# Reading a minibinder's interface with a DUF6879 protein, swap by swap

The binder covers a surface made of target helices, neighboring loops and a few strand residues, where nonpolar side chains lie among charged ones. The target is a DUF6879 domain-containing protein from Actinomycetes, and the binder is a 63-residue minibinder.

Target sequence: MKNPVLEGLSTARTSVVHLEMRDSYLPGDPEFVAWQRGKRLDPNAERSTWWRPFLDVVQEVTSRGVVMQRARIVSEPVTEYIRYEHHVSFPNIAAGELIRWLPRRLAADIPLPGTDFWMFDEESVLFTYFSGTGEVVDREWCRDHDVVAMAAVAFREVWRRATPHEDYKLT

Starting binder: SDLDDPAYLHLMRLLLESAVGKEKEPEVLSIEPIGNAQDSFFHIAYKIKSDDAVRYVDIKLPI

The two are predicted to dock like this:
Amino acid sequence: MKNPVLEGLSTARTSVVHLEMRDSYLPGDPEFVAWQRGKRLDPNAERSTWWRPFLDVVQEVTSRGVVMQRARIVSEPVTEYIRYEHHVSFPNIAAGELIRWLPRRLAADIPLPGTDFWMFDEESVLFTYFSGTGEVVDREWCRDHDVVAMAAVAFREVWRRATPHEDYKLT
Amino acid sequence: SDLDDPAYLHLMRLLLESAVGKEKEPEVLSIEPIGNAQDSFFHIAYKIKSDDAVRYVDIKLPI
């Protein structure tokens, strides 16, 4: 059975977007735990010290001209998890992702889907469903034109308001 | 079969090569999700050019 994110990435022709709206995800993630214990990535160190296998996929997708955008809606003051995610975002940018941040207070009047999603070529939406503790419990494809249009409008408005990663100051 | 989809298999090969080393010329034999298909884990059976031993690697994808 295929991983749905990889499936979408394998066929994307023009655009991939990912909207992330939680203040915490996988609390037992070993990389996050290491960061809590003081580990830091050095952007100036050799690329092999911070490059991950998924980034080869990102680089392949962006190298064939697909625009990949990631927007994170966060509550401020940010959680420790979001502080960590901000620190480890530069490898994804190096692989070709565009990443922006939006404080949740600045998104209060945007109609948003109820959960995180990926969208491919503005043709299909992949909803990601989480447990209350941030574990992925299911994903669901939706190709209904009205749902895709709603997701596209929502993402576009978030993106317009959001701050590029390089300019976003953690609070 | 996942192995019958060239675009998907291409990305799986990139993941495998990144995890194992491109110079070993690894070949995907099978791909199995750990847990459910929505989890960000794969259990990949593979072999390398230098011998016929079956090897395994687990690859995590970001959420």

Every structure and outcome here is computed, with nothing measured in a laboratory. Each design makes one swap in the parent, meaning the best design so far, and is compared with it.

## Design 1: A37→S

What happens when A37, in a binder loop, gains a hydroxyl group?

Result: Affinity is expected to stay about the same. Alanine only grazes target M1, and serine finds no lasting partner, so the position seems peripheral. The parent stays.

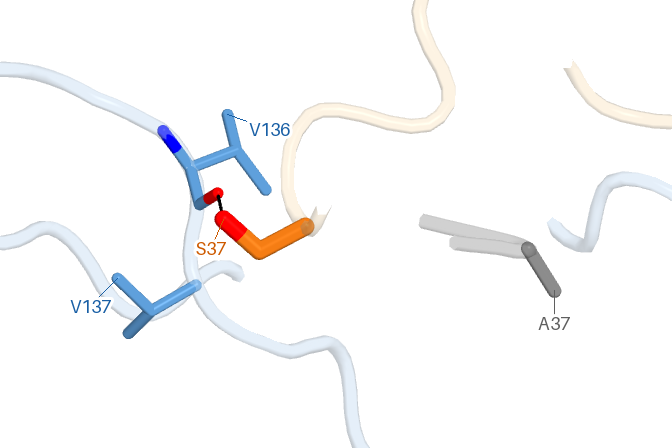
A37→S near target V136 and V137, with the old binder laid onto the new pose, the old side chain gray, the new one orange and target residues blue. Each close-up shows one of several predicted models, with close polar atoms joined by dashes; the text counts only contacts that most of the models share.

## Design 2: Y8→F

Does it matter whether Y8, in the binder's first helix, keeps its hydroxyl?

Result: The swap is predicted to destabilize the complex and is dropped. Phenylalanine still lies against target K2, L6 and E7, but cannot make tyrosine's hydrogen bond to the backbone of target N3. That loss is the likely cost.

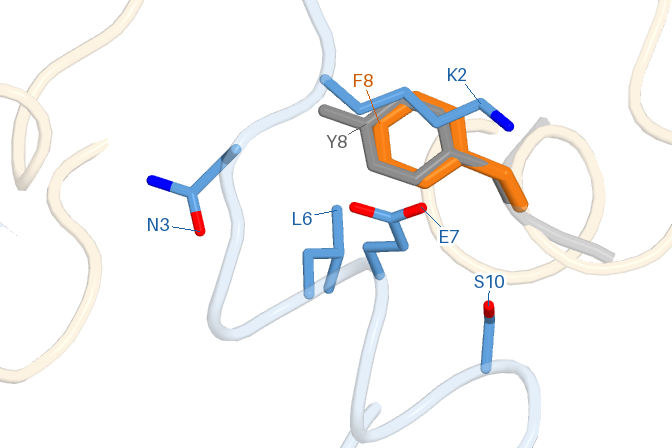
Y8→F among target K2, N3, L6, E7 and S10.

## Design 3: L14→Y

How does an aromatic ring fare in place of L14, further along the helix?

Result: It is expected to reduce affinity sharply, so leucine stays. Leucine rests against target E60, whereas the tyrosine design cannot be placed reliably. The ring may be too bulky, but there are no trustworthy contacts to confirm this.

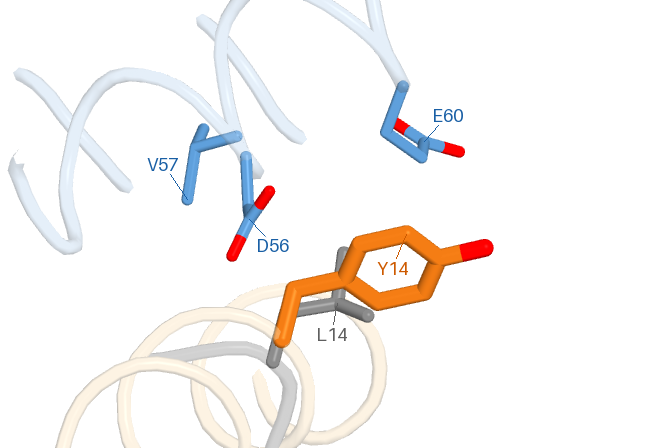
L14→Y with target D56, V57 and E60.

## Design 4: L15→M

What if helical L15 becomes a longer, unbranched methionine?

Result: This swap is predicted to stabilize the complex and is carried forward. Both side chains meet target P53 and V57, but methionine trades target L6 for F54. Its flexibility may suit this nonpolar patch in this parent, though other contacts also shift, with binder I59 now reaching target P53.

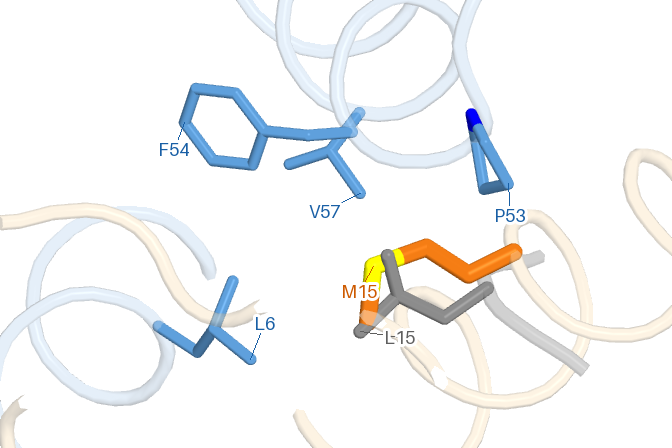
L15→M beside target L6, P53, F54 and V57.

## Design 5: G35→D

Does a negative charge at G35, in the binder's first strand, make a difference?

Result: Predicted affinity hardly moves, and glycine is retained. Neither residue holds a steady contact with the target. Nearby, binder Q38 gains a backbone hydrogen bond with target D29, while binder I63 loses one to target W118.

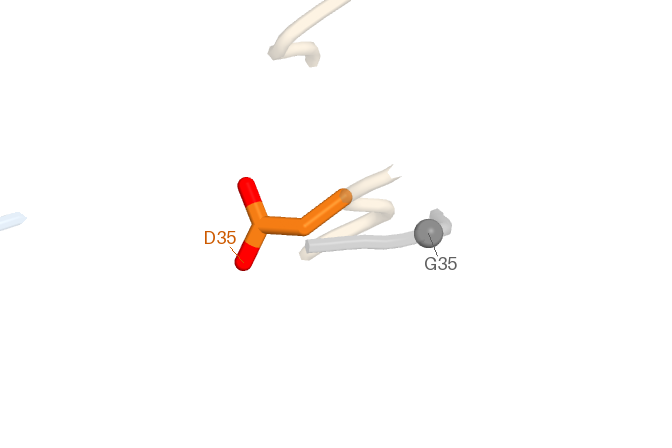
G35→D, with no target residue close enough to be drawn.

## Design 6: I59→W

What does tryptophan do in place of I59, in the third strand?

Result: The swap is predicted to destabilize the complex greatly and is set aside. Either residue touches target P53, but binder P62 loses target V5, and binder I63 loses its backbone hydrogen bond to target W118. The large ring may displace the binder's tail.

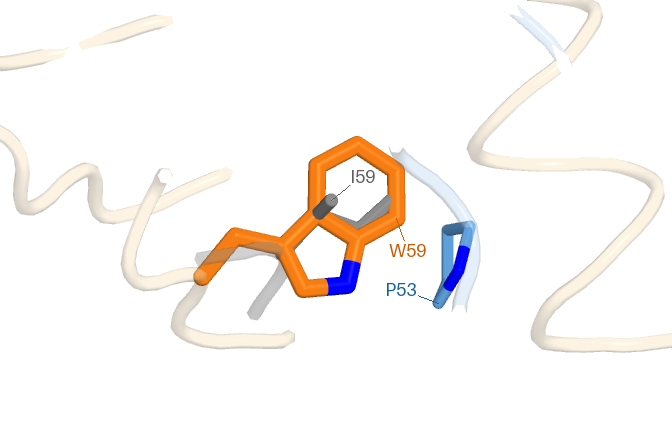
I59→W next to target P53.

## Design 7: L11→Y

How does the interface respond to tyrosine at helical L11?

Result: Tyrosine is expected to reduce affinity, and the parent stands. It keeps leucine's contacts with target L9, S10 and V57, reaches V61, and hydrogen-bonds to target E60, R64 and the L9 backbone. However, binder A7 and H10 lose their respective contacts with target S10 and E60. The ring may gain its contacts at its neighbors' expense.

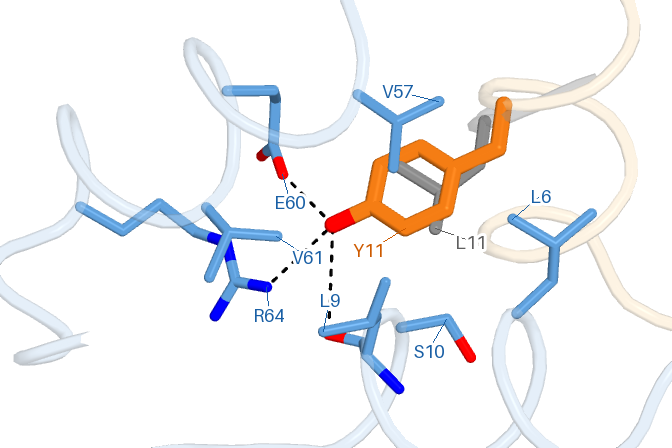
L11→Y among target L9, S10, V57, E60, V61 and R64.

## Design 8: L11→G

And if L11 has no side chain at all?

Result: Glycine is predicted to destabilize the complex and is not kept. Where leucine nestles against target L9, S10 and V57, glycine merely brushes L6 and V57. It probably leaves a gap, and it also tends to loosen helices.

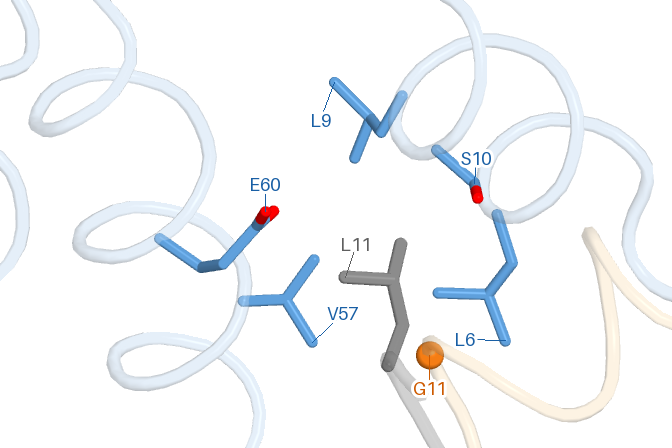
L11→G with target L6, L9, S10, V57 and E60.

## Design 9: L11→I

What about replacing L11 with its isomer, isoleucine?

Result: Little change in affinity is expected, so leucine remains. Isoleucine keeps target S10 and V57 and exchanges L9 for L6. Taken together, the swaps here suggest a preference for a medium-sized nonpolar side chain.

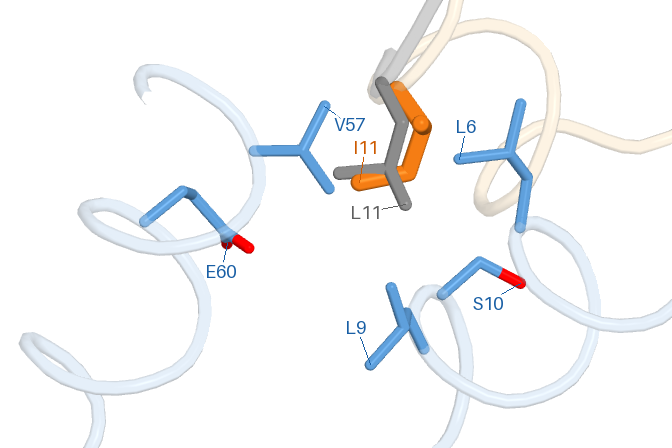
L11→I facing target L6, L9, S10, V57 and E60.

## Design 10: M12→V

What follows when helical M12 is shortened to valine?

Result: Valine is expected to enhance affinity, and this design becomes the parent. Methionine presses on target L6, while valine scarcely reaches it, and binder L11 now meets L6. The shorter side chain may leave room for its neighbor to settle.

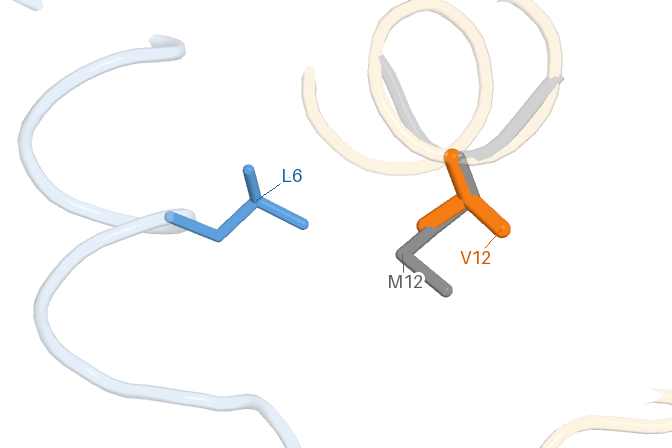
M12→V beside target L6.

## Design 11: H10→K

Does a positively charged lysine at helical H10 change the picture?

Result: The complex is predicted to be about as stable as before, and histidine stays. Both residues lie against target E60, and lysine adds a salt bridge to it. Such pairs often yield little at a surface, where water competes for the charges, which may apply here.

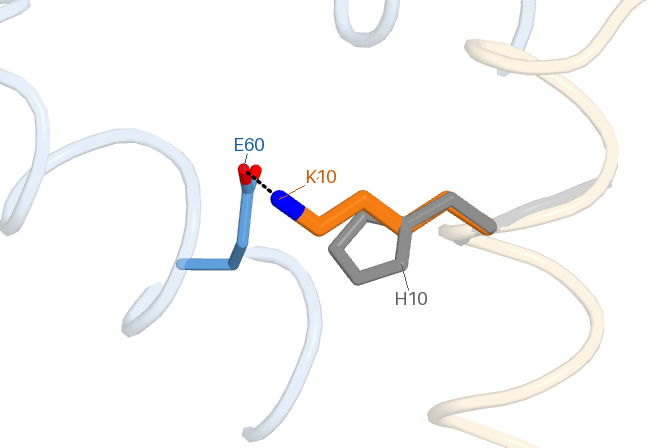
H10→K next to target E60.

## Design 12: F42→L

What if F42, in the second strand, trades its ring for leucine?

Result: The swap is predicted to stabilize the complex and joins the parent. Phenylalanine sits against target N3 and L6, which leucine only skims. Binder P33 gains target M1 as binder D2 loses it, and binder P62 gains target W118. Less bulk may let the binder seat itself better.

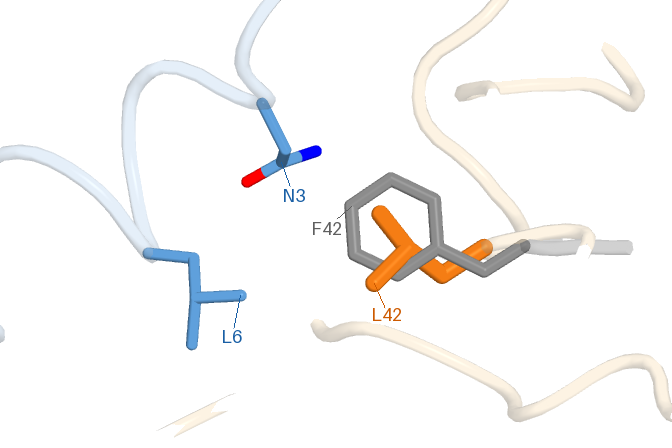
F42→L near target N3 and L6.

## Design 13: Y8→A

How does the binder fare with Y8 trimmed to alanine?

Result: This is expected to reduce affinity severely, so tyrosine is kept. Packing against target K2, L6 and E7 and the hydrogen bond to N3 give way to glancing contacts with M1 and S10. Binder D5 also loses its salt bridge with target K2. Tyrosine appears to anchor this part of the interface.

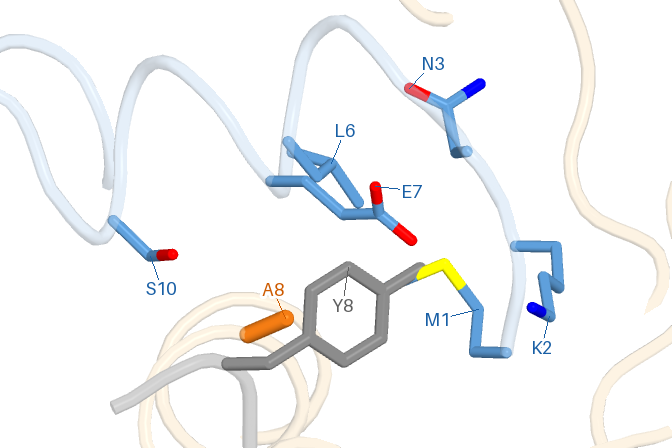
Y8→A among target M1, K2, N3, L6, E7 and S10.

## Design 14: M15→L

With binder V12 and L42 in place, what does returning M15 to leucine do?

Result: Predicted stability is essentially unchanged, and methionine stays. Leucine retains target L6, P53 and V57 but misses F54. That contact therefore seems dispensable, and methionine's earlier advantage may depend on the surrounding residues.

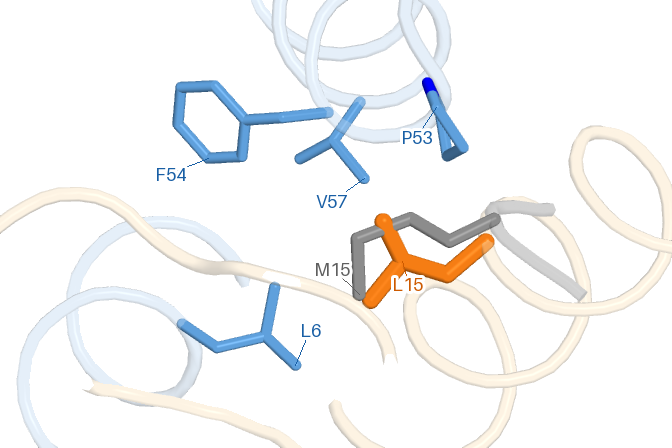
M15→L with target L6, P53, F54 and V57.

## Design 15: I63→L

Does side-chain branching matter at I63, the binder's last residue?

Result: The swap is expected to leave affinity much as it is, and is not adopted. Leucine keeps target Y25 but loses L26, F130 and V136. Its backbone still hydrogen-bonds to target R139 and adds a bond to W118, perhaps offsetting the lost packing.

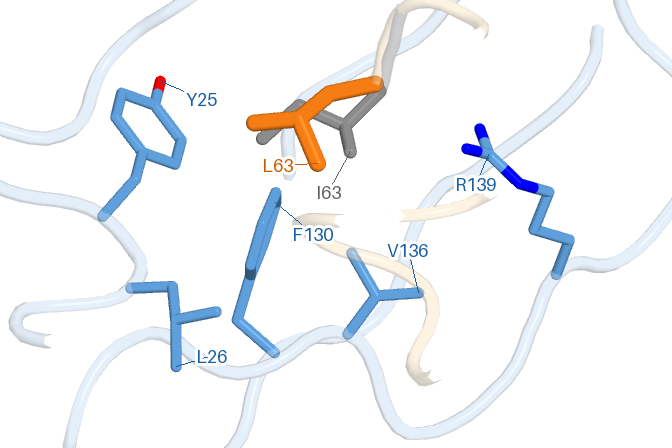
I63→L among target Y25, L26, F130, V136 and R139.

## Design 16: D39→G

What happens when D39, in the second strand, gives up its charged side chain?

Result: Glycine is expected to enhance affinity and is carried forward. Aspartate's salt bridge with target R139 disappears, and glycine lightly brushes target L26. Meanwhile, binder Q38 meets target P30, and binder K60 gains a salt bridge with target E31. A freer backbone may allow this rearrangement.

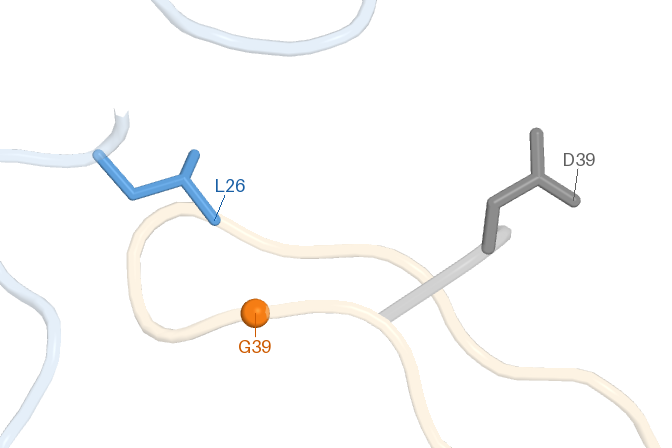
D39→G near target L26, with the old binder laid onto the new pose.

## Design 17: Q38→I

How does nonpolar isoleucine compare with Q38 in the adjoining loop?

Result: No clear shift in stability is predicted, so glutamine remains. Isoleucine keeps the contact with target P30 and adds G28, but the extra contact appears to contribute little.

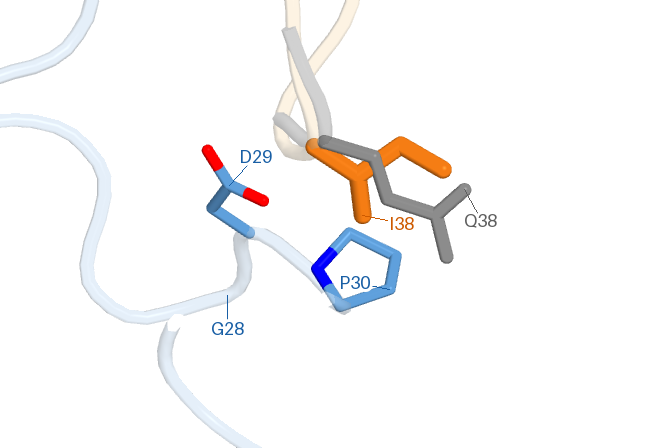
Q38→I beside target G28, D29 and P30.

## The resulting binder

The best design combines M12→V/L15→M/D39→G/F42→L, which together are expected to enhance affinity greatly over the start.

Final binder: SDLDDPAYLHLVRLMLESAVGKEKEPEVLSIEPIGNAQGSFLHIAYKIKSDDAVRYVDIKLPI

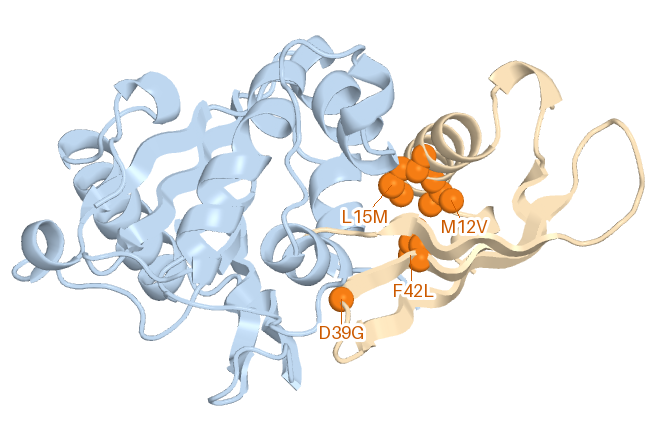
The whole final complex, with the target pale blue, the binder pale orange and side chains that differ from the start as orange spheres.

## What this target wants from a binder

The predictions favor an interface carried by the binder's first helix. Position 8 calls for tyrosine, with its ring against target K2, L6 and E7 and its hydroxyl bonded to the N3 backbone. Medium-sized nonpolar residues suit the positions that follow: leucine or isoleucine at 11, leucine at 14, and methionine or, depending on context, leucine at 15. Toward the binder's tail, I59 meets target P53, K60 pairs with target D29 and E31, and either isoleucine or leucine serves at 63.

The predictions also favor smaller side chains at binder positions 12 and 42, near target L6, and glycine at 39. They disfavor the large aromatics tried at 11, 14 and 59, and any trimming of Y8 or removal of the L11 side chain. An added hydrogen bond or salt bridge does not by itself raise predicted affinity, so judge each swap by what its neighbors gain and lose as well.